# A minibinder against a Desulfosarcina response regulator

The target is a response regulator from Desulfosarcina, possibly just one domain of it.

Target sequence: MKNKVTLKGKTILAVDDEPDILESIQDVLEGCHVDTAQDYGSAMELLDAKPYDLAVLDIMGVQGYDLLKTAKAKNIRTVMLTSHALSPDNFAKSMDGGADAYLPKNKLAELNVFLEDVLNDDRQKPGVLGMWFDRVKGYYEKKFGPGWLDEYKGSWH

Starting minibinder: SLSLEEQADALLANLMRMYREIRNSPDLSEEEKKEFRKPLREFSEIEINKMKRLIEEERKRKQ

Folding the sequences together gives this model.
């Protein structure tokens, strides 16, 4: 199966100060080589010691944004875990920090799907994106005037 | 149709896709990518807060 085969054998770092979360990550990612860390220092030692294909980083309790900076500097594709998915600050910091995805902990059972989507970044779903793009366009035109989005394609203002 | 929780999931998925399209754009400089993310961040803040409020209001009505 395409998704499970793509993750099989990947080396993944999972960082969360909650052992139950780490155990759940290991269960969902059966077939991968998952290293775990429960704090910033242990995670940094692992990042310095070996290469990883992917990282799964909790935002809170482990200095997740600092780990994200390190993972990005090492070209490791990264998913941020959050208990507060509807936090604009957490979302913005994750995305601006270069995270490839932002996953609520209550959807942790789908982590394998998120990680495979990250590995297949060029596999877009045009219908879903098109629907949200139309809503974003309307918002921006209301806020910034008609035609703003057309200028965005080739220039910035 | 979709529950509020499912709508929240779809919102986050679509916002992540928009950020990824900016990051991966072959037509934008790094300076332009930075400027394009500003209005997306503002939109994301508004929509996430709206969804949070709707979910909280639904919870109050149900108990």
């Amino acid at each position: 199966m395409k998704n499970k085969v793509t993750l099989k054998g990947k080396t993944i770092l999972a960082v969360d100060d909650e052992p139950d979360i780490l155990e759940s990550i290991q269960d969902v990612l059966e077939g991968c080589h998952v290293d775990t860390a429960q704090d910033y220092g242990s995670a940094m030692e692992l990042l310095d010691a070996k290469p990883y294909d992917l990282a799964v980083l909790d935002i809170m309790g482990v200095q997740g944004y600092d780990l994200l900076k390190t993972a990005k500097a090492k070209n490791i594709r990264t998913v941020m875990l959050t208990s507060h998915a509807l936090s604009p600050d957490n979302f913005a910091k994750s995305m601006d920090g270069g995270a490839d995805a932002y996953l609520p902990k209550n959807k942790l059972a789908e982590l394998n799907v998120f990680l495979e989507d990250v590995l297949n970044d060029d596999r877009q779903k045009p219908g879903v994106l098109g629907m949200w793009f139309d809503r974003v366009k309307g918002y921006y035109e209301k806020k910034f005037g008609p035609g703003w989005l057309d200028e965005y394609k080739g220039s910035w203002h | 149709s979709l529950s509020l929780e499912e709508q929240a999931d779809a919102l986050l998925a679509n916002l992540m896709r928009m950020y990824r399209e900016i990051r991966n754009s072959p037509d934008l400089s790094e300076e332009e990518k930075k400027e394009f993310r500003k209005p997306l961040r503002e939109f994301s803040e508004i929509e996430i807060n709206k969804m949070k409020r709707l979910i909280e209001e639904e919870r109050k009505r149900k108990q």

All structures and binding effects here are computed predictions, not measurements.

## The first helix at Tyr102

The first mutant, M16Q, is predicted to be a better binder. Met16, on the binder's first helix, lies against the target's Phe91, Met95, Ala101 and Tyr102. Glutamine keeps all four contacts and adds a hydrogen bond to the Tyr102 backbone, as the binder settles a little differently. The likely advantage is a side chain long enough to fill the site, with a tip that can pair with the main chain. This becomes the working design.

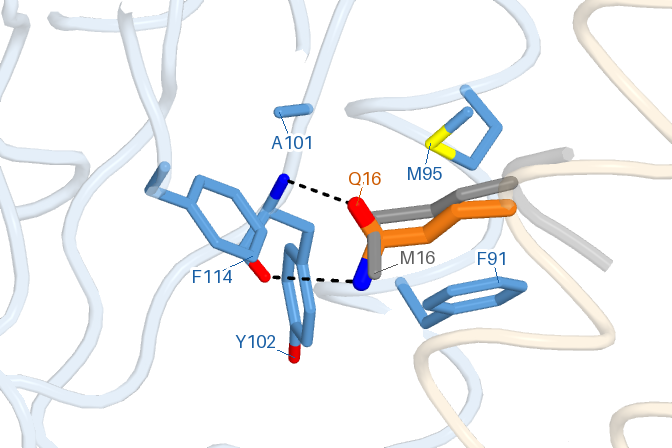
M16Q beside the target's Phe91, Met95, Ala101 and Tyr102, with the old side chain gray, the new one orange and target residues blue. Each close-up shows one of several predicted models, with close polar atoms joined by dashes; the discussion ignores those that don't recur across predictions.

## Along both helices

E32I+E35P, compared with the working design, is predicted to reduce affinity sharply. Neither glutamate, both on the binder's second helix, has a steady target contact, yet the mutant cannot be placed reliably. Proline may disrupt the helix, though its effect cannot be separated from the isoleucine's.

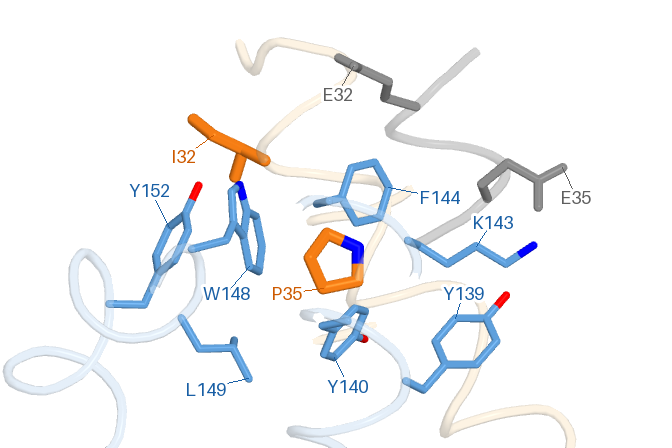
E32I+E35P laid onto the earlier pose, with the target's Tyr140, Phe144 and Trp148.

For F43R+I46V, the prediction is worse binding. Neither second-helix position holds the target steadily beforehand. Afterwards Arg43 only grazes the target's Trp148, Val46 gains nothing, and the repositioned binder loses a hydrogen bond from its Asn24 to the target's Asp122.

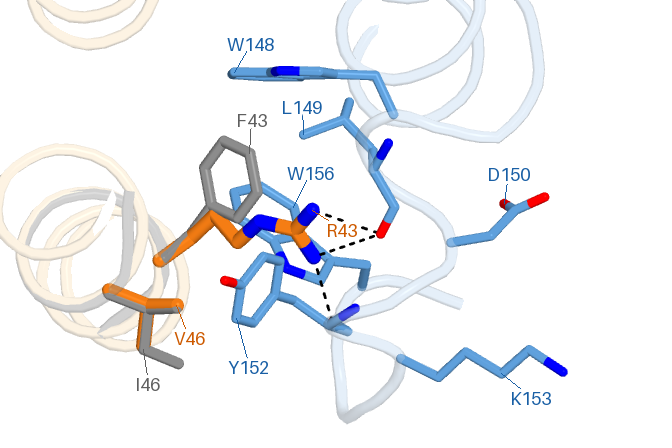
F43R+I46V with the target's Trp148, Tyr152 and Trp156.

In the model, L15M+Q16D seems to bind far less strongly than the working design, and no convincing complex emerges. The binder's Leu15 and Gln16 both normally touch the target's Phe91. Aspartate is shorter than glutamine and cannot ordinarily donate a hydrogen bond, so it is the natural suspect, but Met15 may contribute.

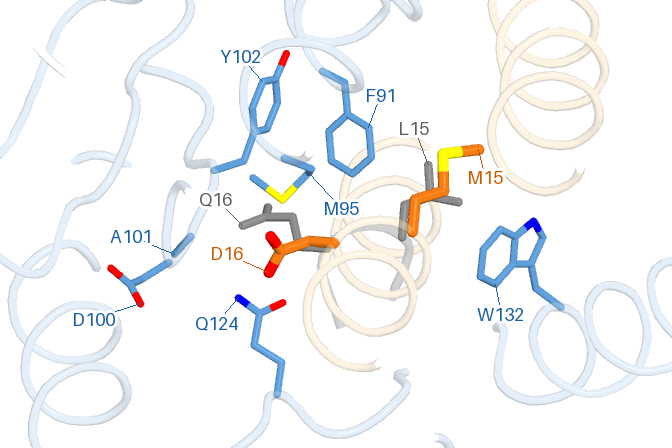
L15M+Q16D with the target's Phe91, Met95 and Tyr102.

L11K+M18L is probably a much worse binder, by the calculation. On the first helix, position 11 has no steady partner as either residue, while position 18 trades the target's Trp156 for Trp132. The binder moves, and its Met51 leaves the target's Leu86. Lysine could also disturb the packing between the binder's helices.

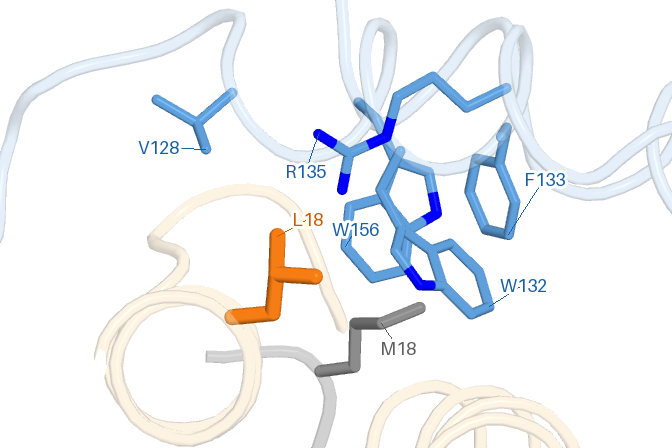
M18L with the target's Trp132 and Trp156.

F43L is predicted to lower affinity relative to the working design. Leucine reaches the target's Tyr139, where phenylalanine has no steady partner, but the binder's Asn24 again loses its hydrogen bond. As arginine at 43 also accompanies a loss, the ring may help support the binder's own fold.

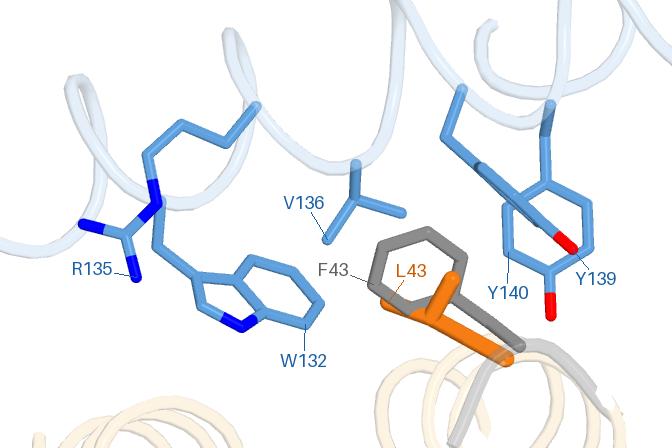
F43L with the target's Val136, Tyr139 and Tyr140.

## The Leu86 to Phe91 patch and its surroundings

R17M+I48L comes out with better predicted binding. On the first helix, Arg17 has no steady contact, whereas methionine rests against the target's Arg135. On the second, Leu48 meets the same target residues as isoleucine: Leu86, Pro88 and Phe91. Leucine suits a helix better, and methionine adds nonpolar surface, so either could help. The binder shifts and gives up the Asn24 hydrogen bond, which is evidently dispensable here. Both substitutions carry forward.

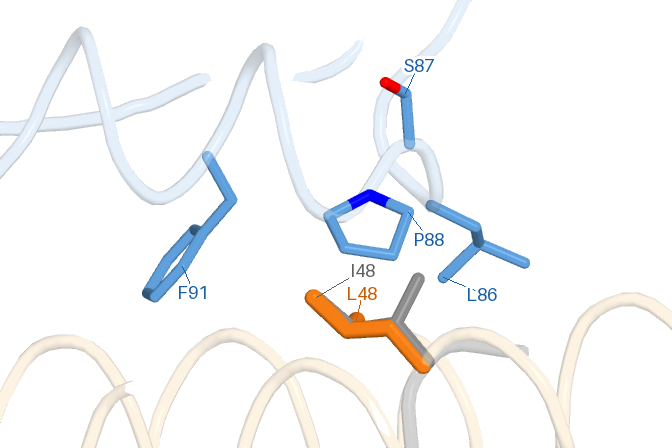
I48L with the target's Leu86, Pro88 and Phe91.

L12S+L15I+L28T+F43D appears to bind much more weakly in the prediction, with no dependable placement. In the working design, Leu12 nestles among the target's Ala85, Leu86, Phe91 and Tyr102, while Leu15 touches Phe91, the loop residue Leu28 touches Leu129, and Phe43 touches Tyr139. Three of these hydrophobic side chains become small and polar, which plausibly strips away too much packing.

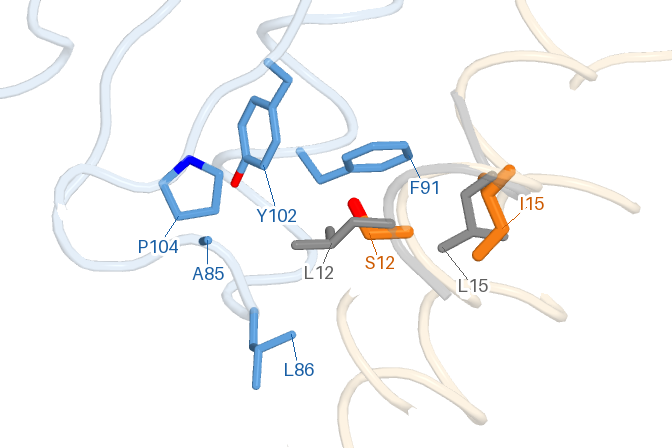
L12S+L15I laid onto the earlier pose, with the target's Ala85, Leu86, Phe91 and Tyr102.

## The target's C-terminal region and the interface rim

N14K+N24F+F36R+E58D is predicted to be a better binder. On the first helix, Asn14 and Asn24 have no steady contacts by now. In a shifted complex, Lys14 lies along the target's Trp148, Leu149 and Tyr152 and hydrogen-bonds to the Leu149 backbone, while Phe24 rests against the target's Arg123. On the second helix, Arg36 surrenders phenylalanine's contacts with the target's Leu129, Tyr152 and Ser155 and just brushes Trp156; position 58 stays clear. Lysine's long stem and charged tip suit an aromatic surface with exposed backbone, but the gain belongs to the set. All four enter the working design.

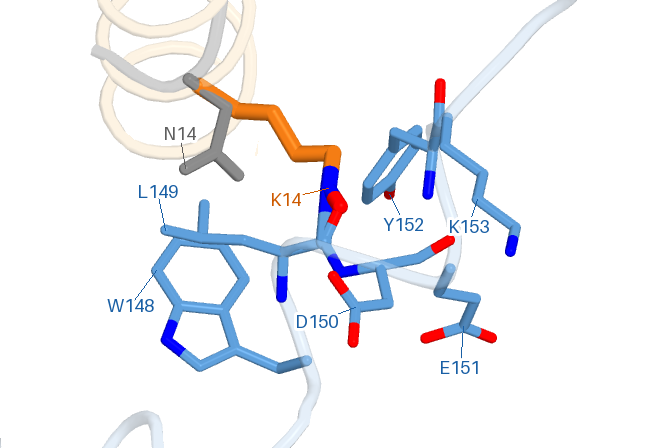
N14K with the target's Trp148, Leu149 and Tyr152.

Q16M+P26D is expected to weaken affinity. Met16 keeps glutamine's neighbors and adds the target's Ala101, but loses the hydrogen bond to Tyr102. In the binder's loop, Asp26 drops proline's faint contact with the target's Arg123. The result agrees with the first mutant in favoring glutamine, although the loop may share the cost.

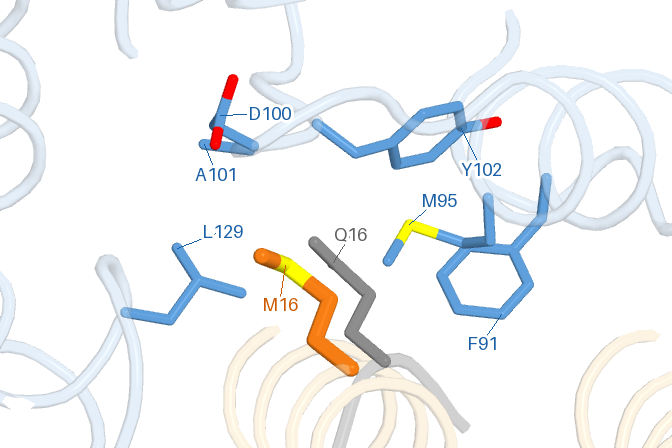
Q16M with the target's Phe91, Met95, Ala101 and Tyr102.

With S1M+A10I+F24N+L48M, the forecast is poorer binding. Binder position 1 stays free, Ile10 loses alanine's contact with the target's Trp148, and Asn24 keeps Arg123 while hydrogen-bonding to Asp121. Met48 retains leucine's partners. As the binder moves, its Leu12 leaves the target's Phe91 and its Lys14 packs less extensively, losses that the new polar contacts apparently do not repay.

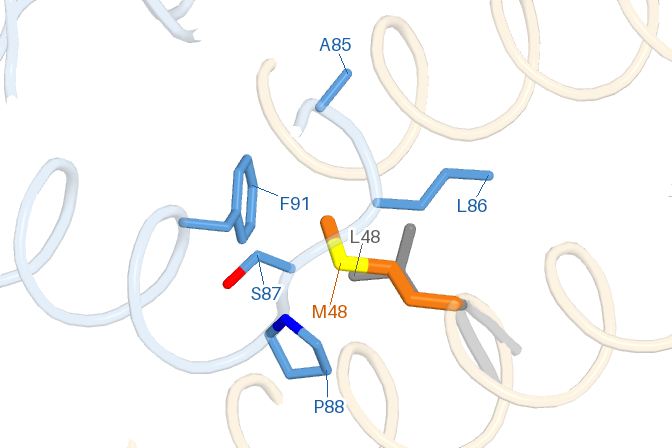
L48M with the target's Leu86, Pro88 and Phe91.

K14N+Y19A seems, as modelled, to bind far less strongly than the working design. Asn14 loses lysine's packing and hydrogen bond, merely skimming the target's Trp132 and Trp156. Ala19 keeps the target's Met95 but cannot reach Phe91 as tyrosine does, and the binder's Leu12 and Gln16 also come off that ring. Shortening both side chains probably loosens the first helix in two places.

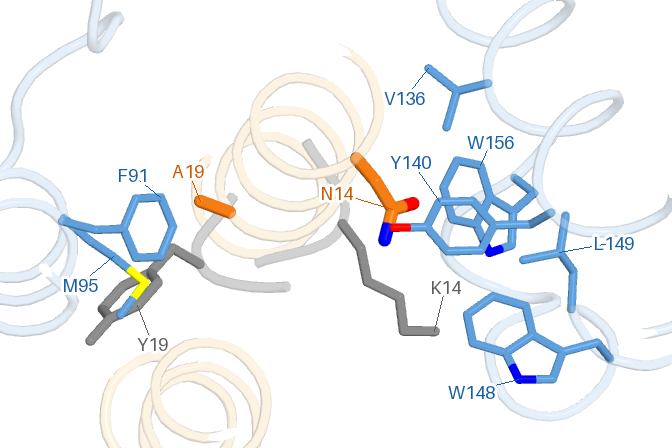
K14N+Y19A with the target's Phe91, Met95, Trp148 and Leu149.

L11F+M17A+R23A+R36S is a much worse binder in the prediction, with no trustworthy complex. In the working design, Leu11 touches the target's Tyr152, Met17 now touches Leu129, Arg23 hydrogen-bonds to the backbone of Met95 and Ala99, and Arg36 brushes Trp156. Alanine cannot supply Arg23's bonds or Met17's reach, though no single substitution can be blamed.

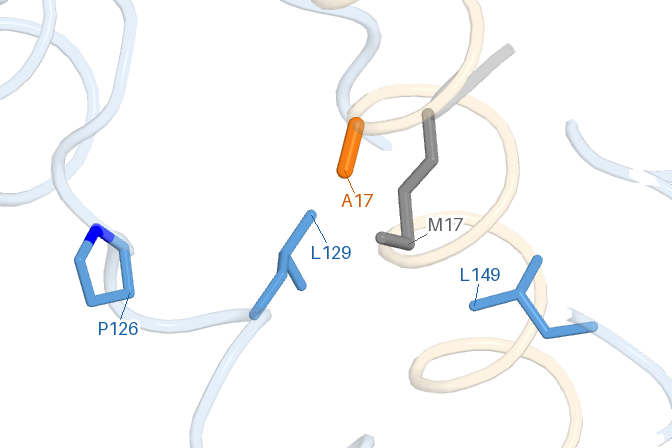
M17A with the target's Pro126, Leu129 and Leu149.

K14A+M17P is predicted to cut affinity severely. Ala14 gives up lysine's site for glancing contacts with the target's Val136 and Tyr140, and Pro17 meets Trp132 instead of Leu129. The binder's Leu12 and Met51 both leave the target's Leu86. A proline in mid-helix likely compounds the loss of the lysine.

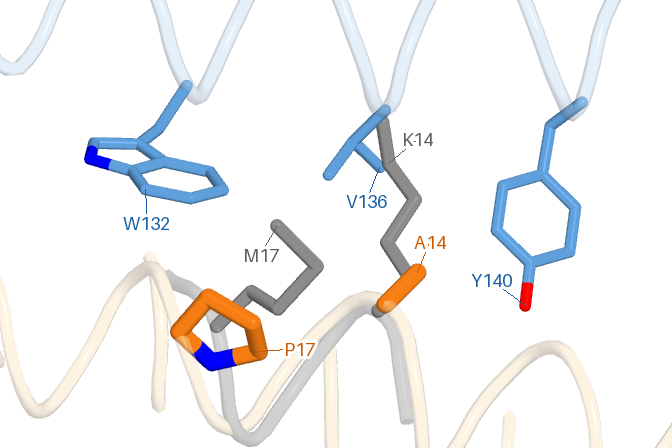
K14A+M17P with the target's Trp132, Val136 and Tyr140.

D9I+R36M gives weaker predicted binding. Asp9, on the binder's first helix, forms a salt bridge with the target's Lys107 and touches Trp132; isoleucine offers only nonpolar contact with Pro104 and Lys107. Met36 has no steady partner. The shift also brings the binder's Arg23 near the target's Lys72, so a lost charge pair and a new repulsion may both count.

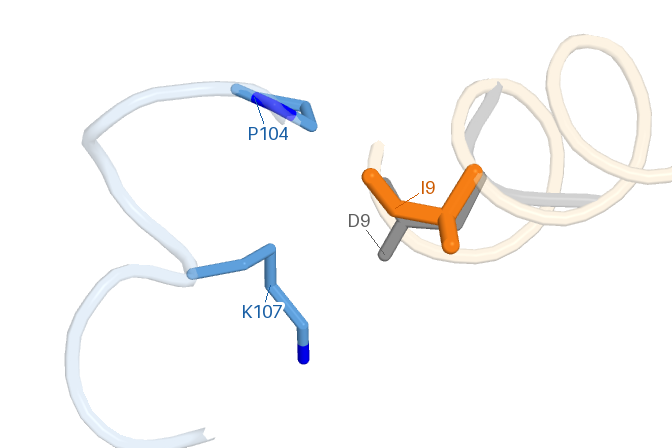
D9I with the target's Pro104 and Lys107.

## The hydrophobic center and its flanks

E21L+L48S looks, computationally, to bind far more weakly than the working design. Leu21 reaches the target's Trp156, where glutamate has no steady contact. Ser48, however, keeps only the target's Pro88, losing Leu86 and Phe91, and several first-helix contacts slip too. Serine is probably too small and polar to cover this patch.

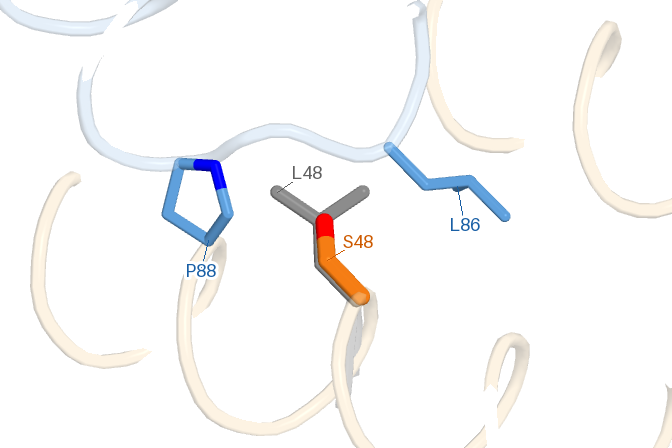
L48S with the target's Leu86 and Pro88.

P39H is predicted to be a neutral change. Pro39, in the binder's second helix, lightly touches the target's Ser155 and Trp156, and histidine makes fuller contact with Trp156. Extra packing at the very end of the target chain seems to buy nothing, and the working design keeps proline.

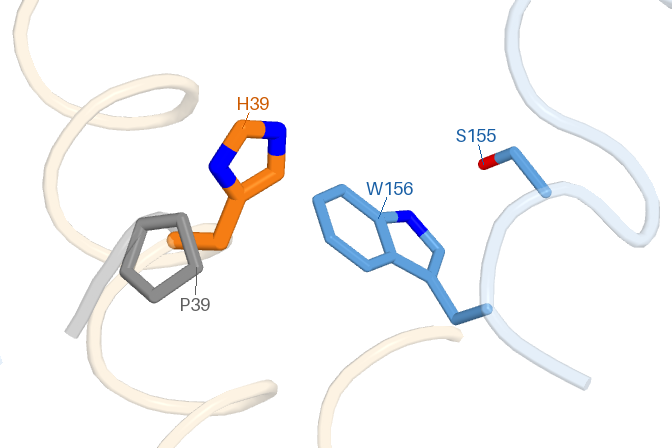
P39H with the target's Ser155 and Trp156.

D9E+L12F+R23Q+N49R is expected to reduce affinity drastically, and its position on the target is uncertain. Glu9 keeps the charge that pairs with the target's Lys107, but Phe12 may crowd leucine's site beside Phe91 and Tyr102, and Gln23 may fall short of the backbone that arginine binds. Arg49 replaces an asparagine that only grazes the target's Pro88. These explanations remain guesses.

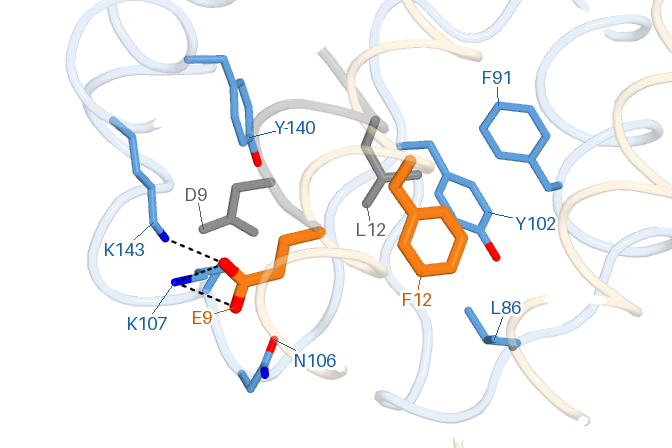
D9E+L12F with the target's Leu86, Phe91, Tyr102 and Lys107.

For E45Q+L48M, the model points to worse binding. Gln45 still touches the target's Pro88, and Met48 still meets Leu86, Pro88 and Phe91. The binder's Leu12 loses Phe91, however, as in the earlier mutant containing L48M. Methionine may subtly disturb this cluster, though it is never tested alone.

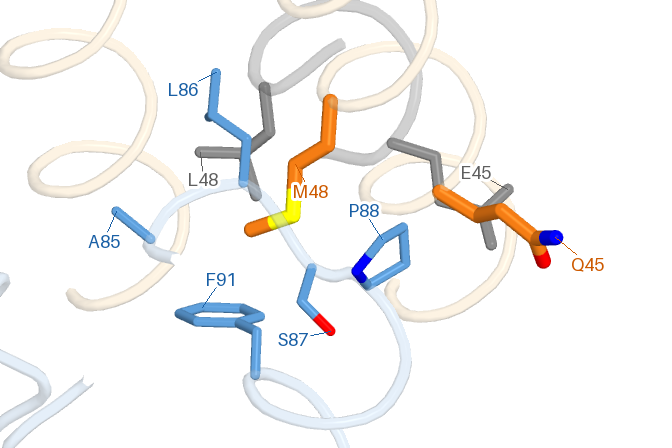
E45Q+L48M with the target's Leu86, Pro88 and Phe91.

## What the target asks of a binder

The best design carries N14K+M16Q+R17M+N24F+F36R+I48L+E58D. It is predicted to bind far better than the starting design, with a confidently modelled interface.

Final sequence: SLSLEEQADALLAKLQMMYREIRFSPDLSEEEKKERRKPLREFSEIELNKMKRLIEEDRKRKQ

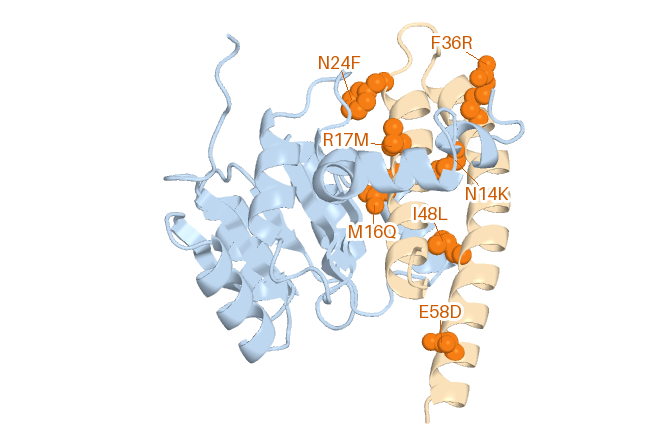
The final complex, with the target pale blue, the binder pale orange and side chains that differ from the start as orange spheres.

The predictions favor thorough hydrophobic coverage of the target's Leu86, Pro88, Phe91 and Met95, supplied by the binder's Leu12, Leu15, Tyr19 and Leu48. Around that center they favor long side chains that reach the target's backbone: Gln16 to Tyr102, Arg23 to Met95 and Ala99, and Lys14 to Leu149. An acidic residue at binder position 9 complements the target's Lys107, while Met17 and Phe24 add contact at the rim and position 43 does best as phenylalanine.

Among the gains, only Gln16 is established by a single substitution, and contacts with the target's C-terminal region vary between models, so they deserve more caution. The predictions argue against shrinking the central hydrophobic residues, shortening the backbone-binding side chains or introducing proline into either helix. They also suggest that a new peripheral contact is worth little if the packing around the target's Leu86 and Phe91 loosens in exchange.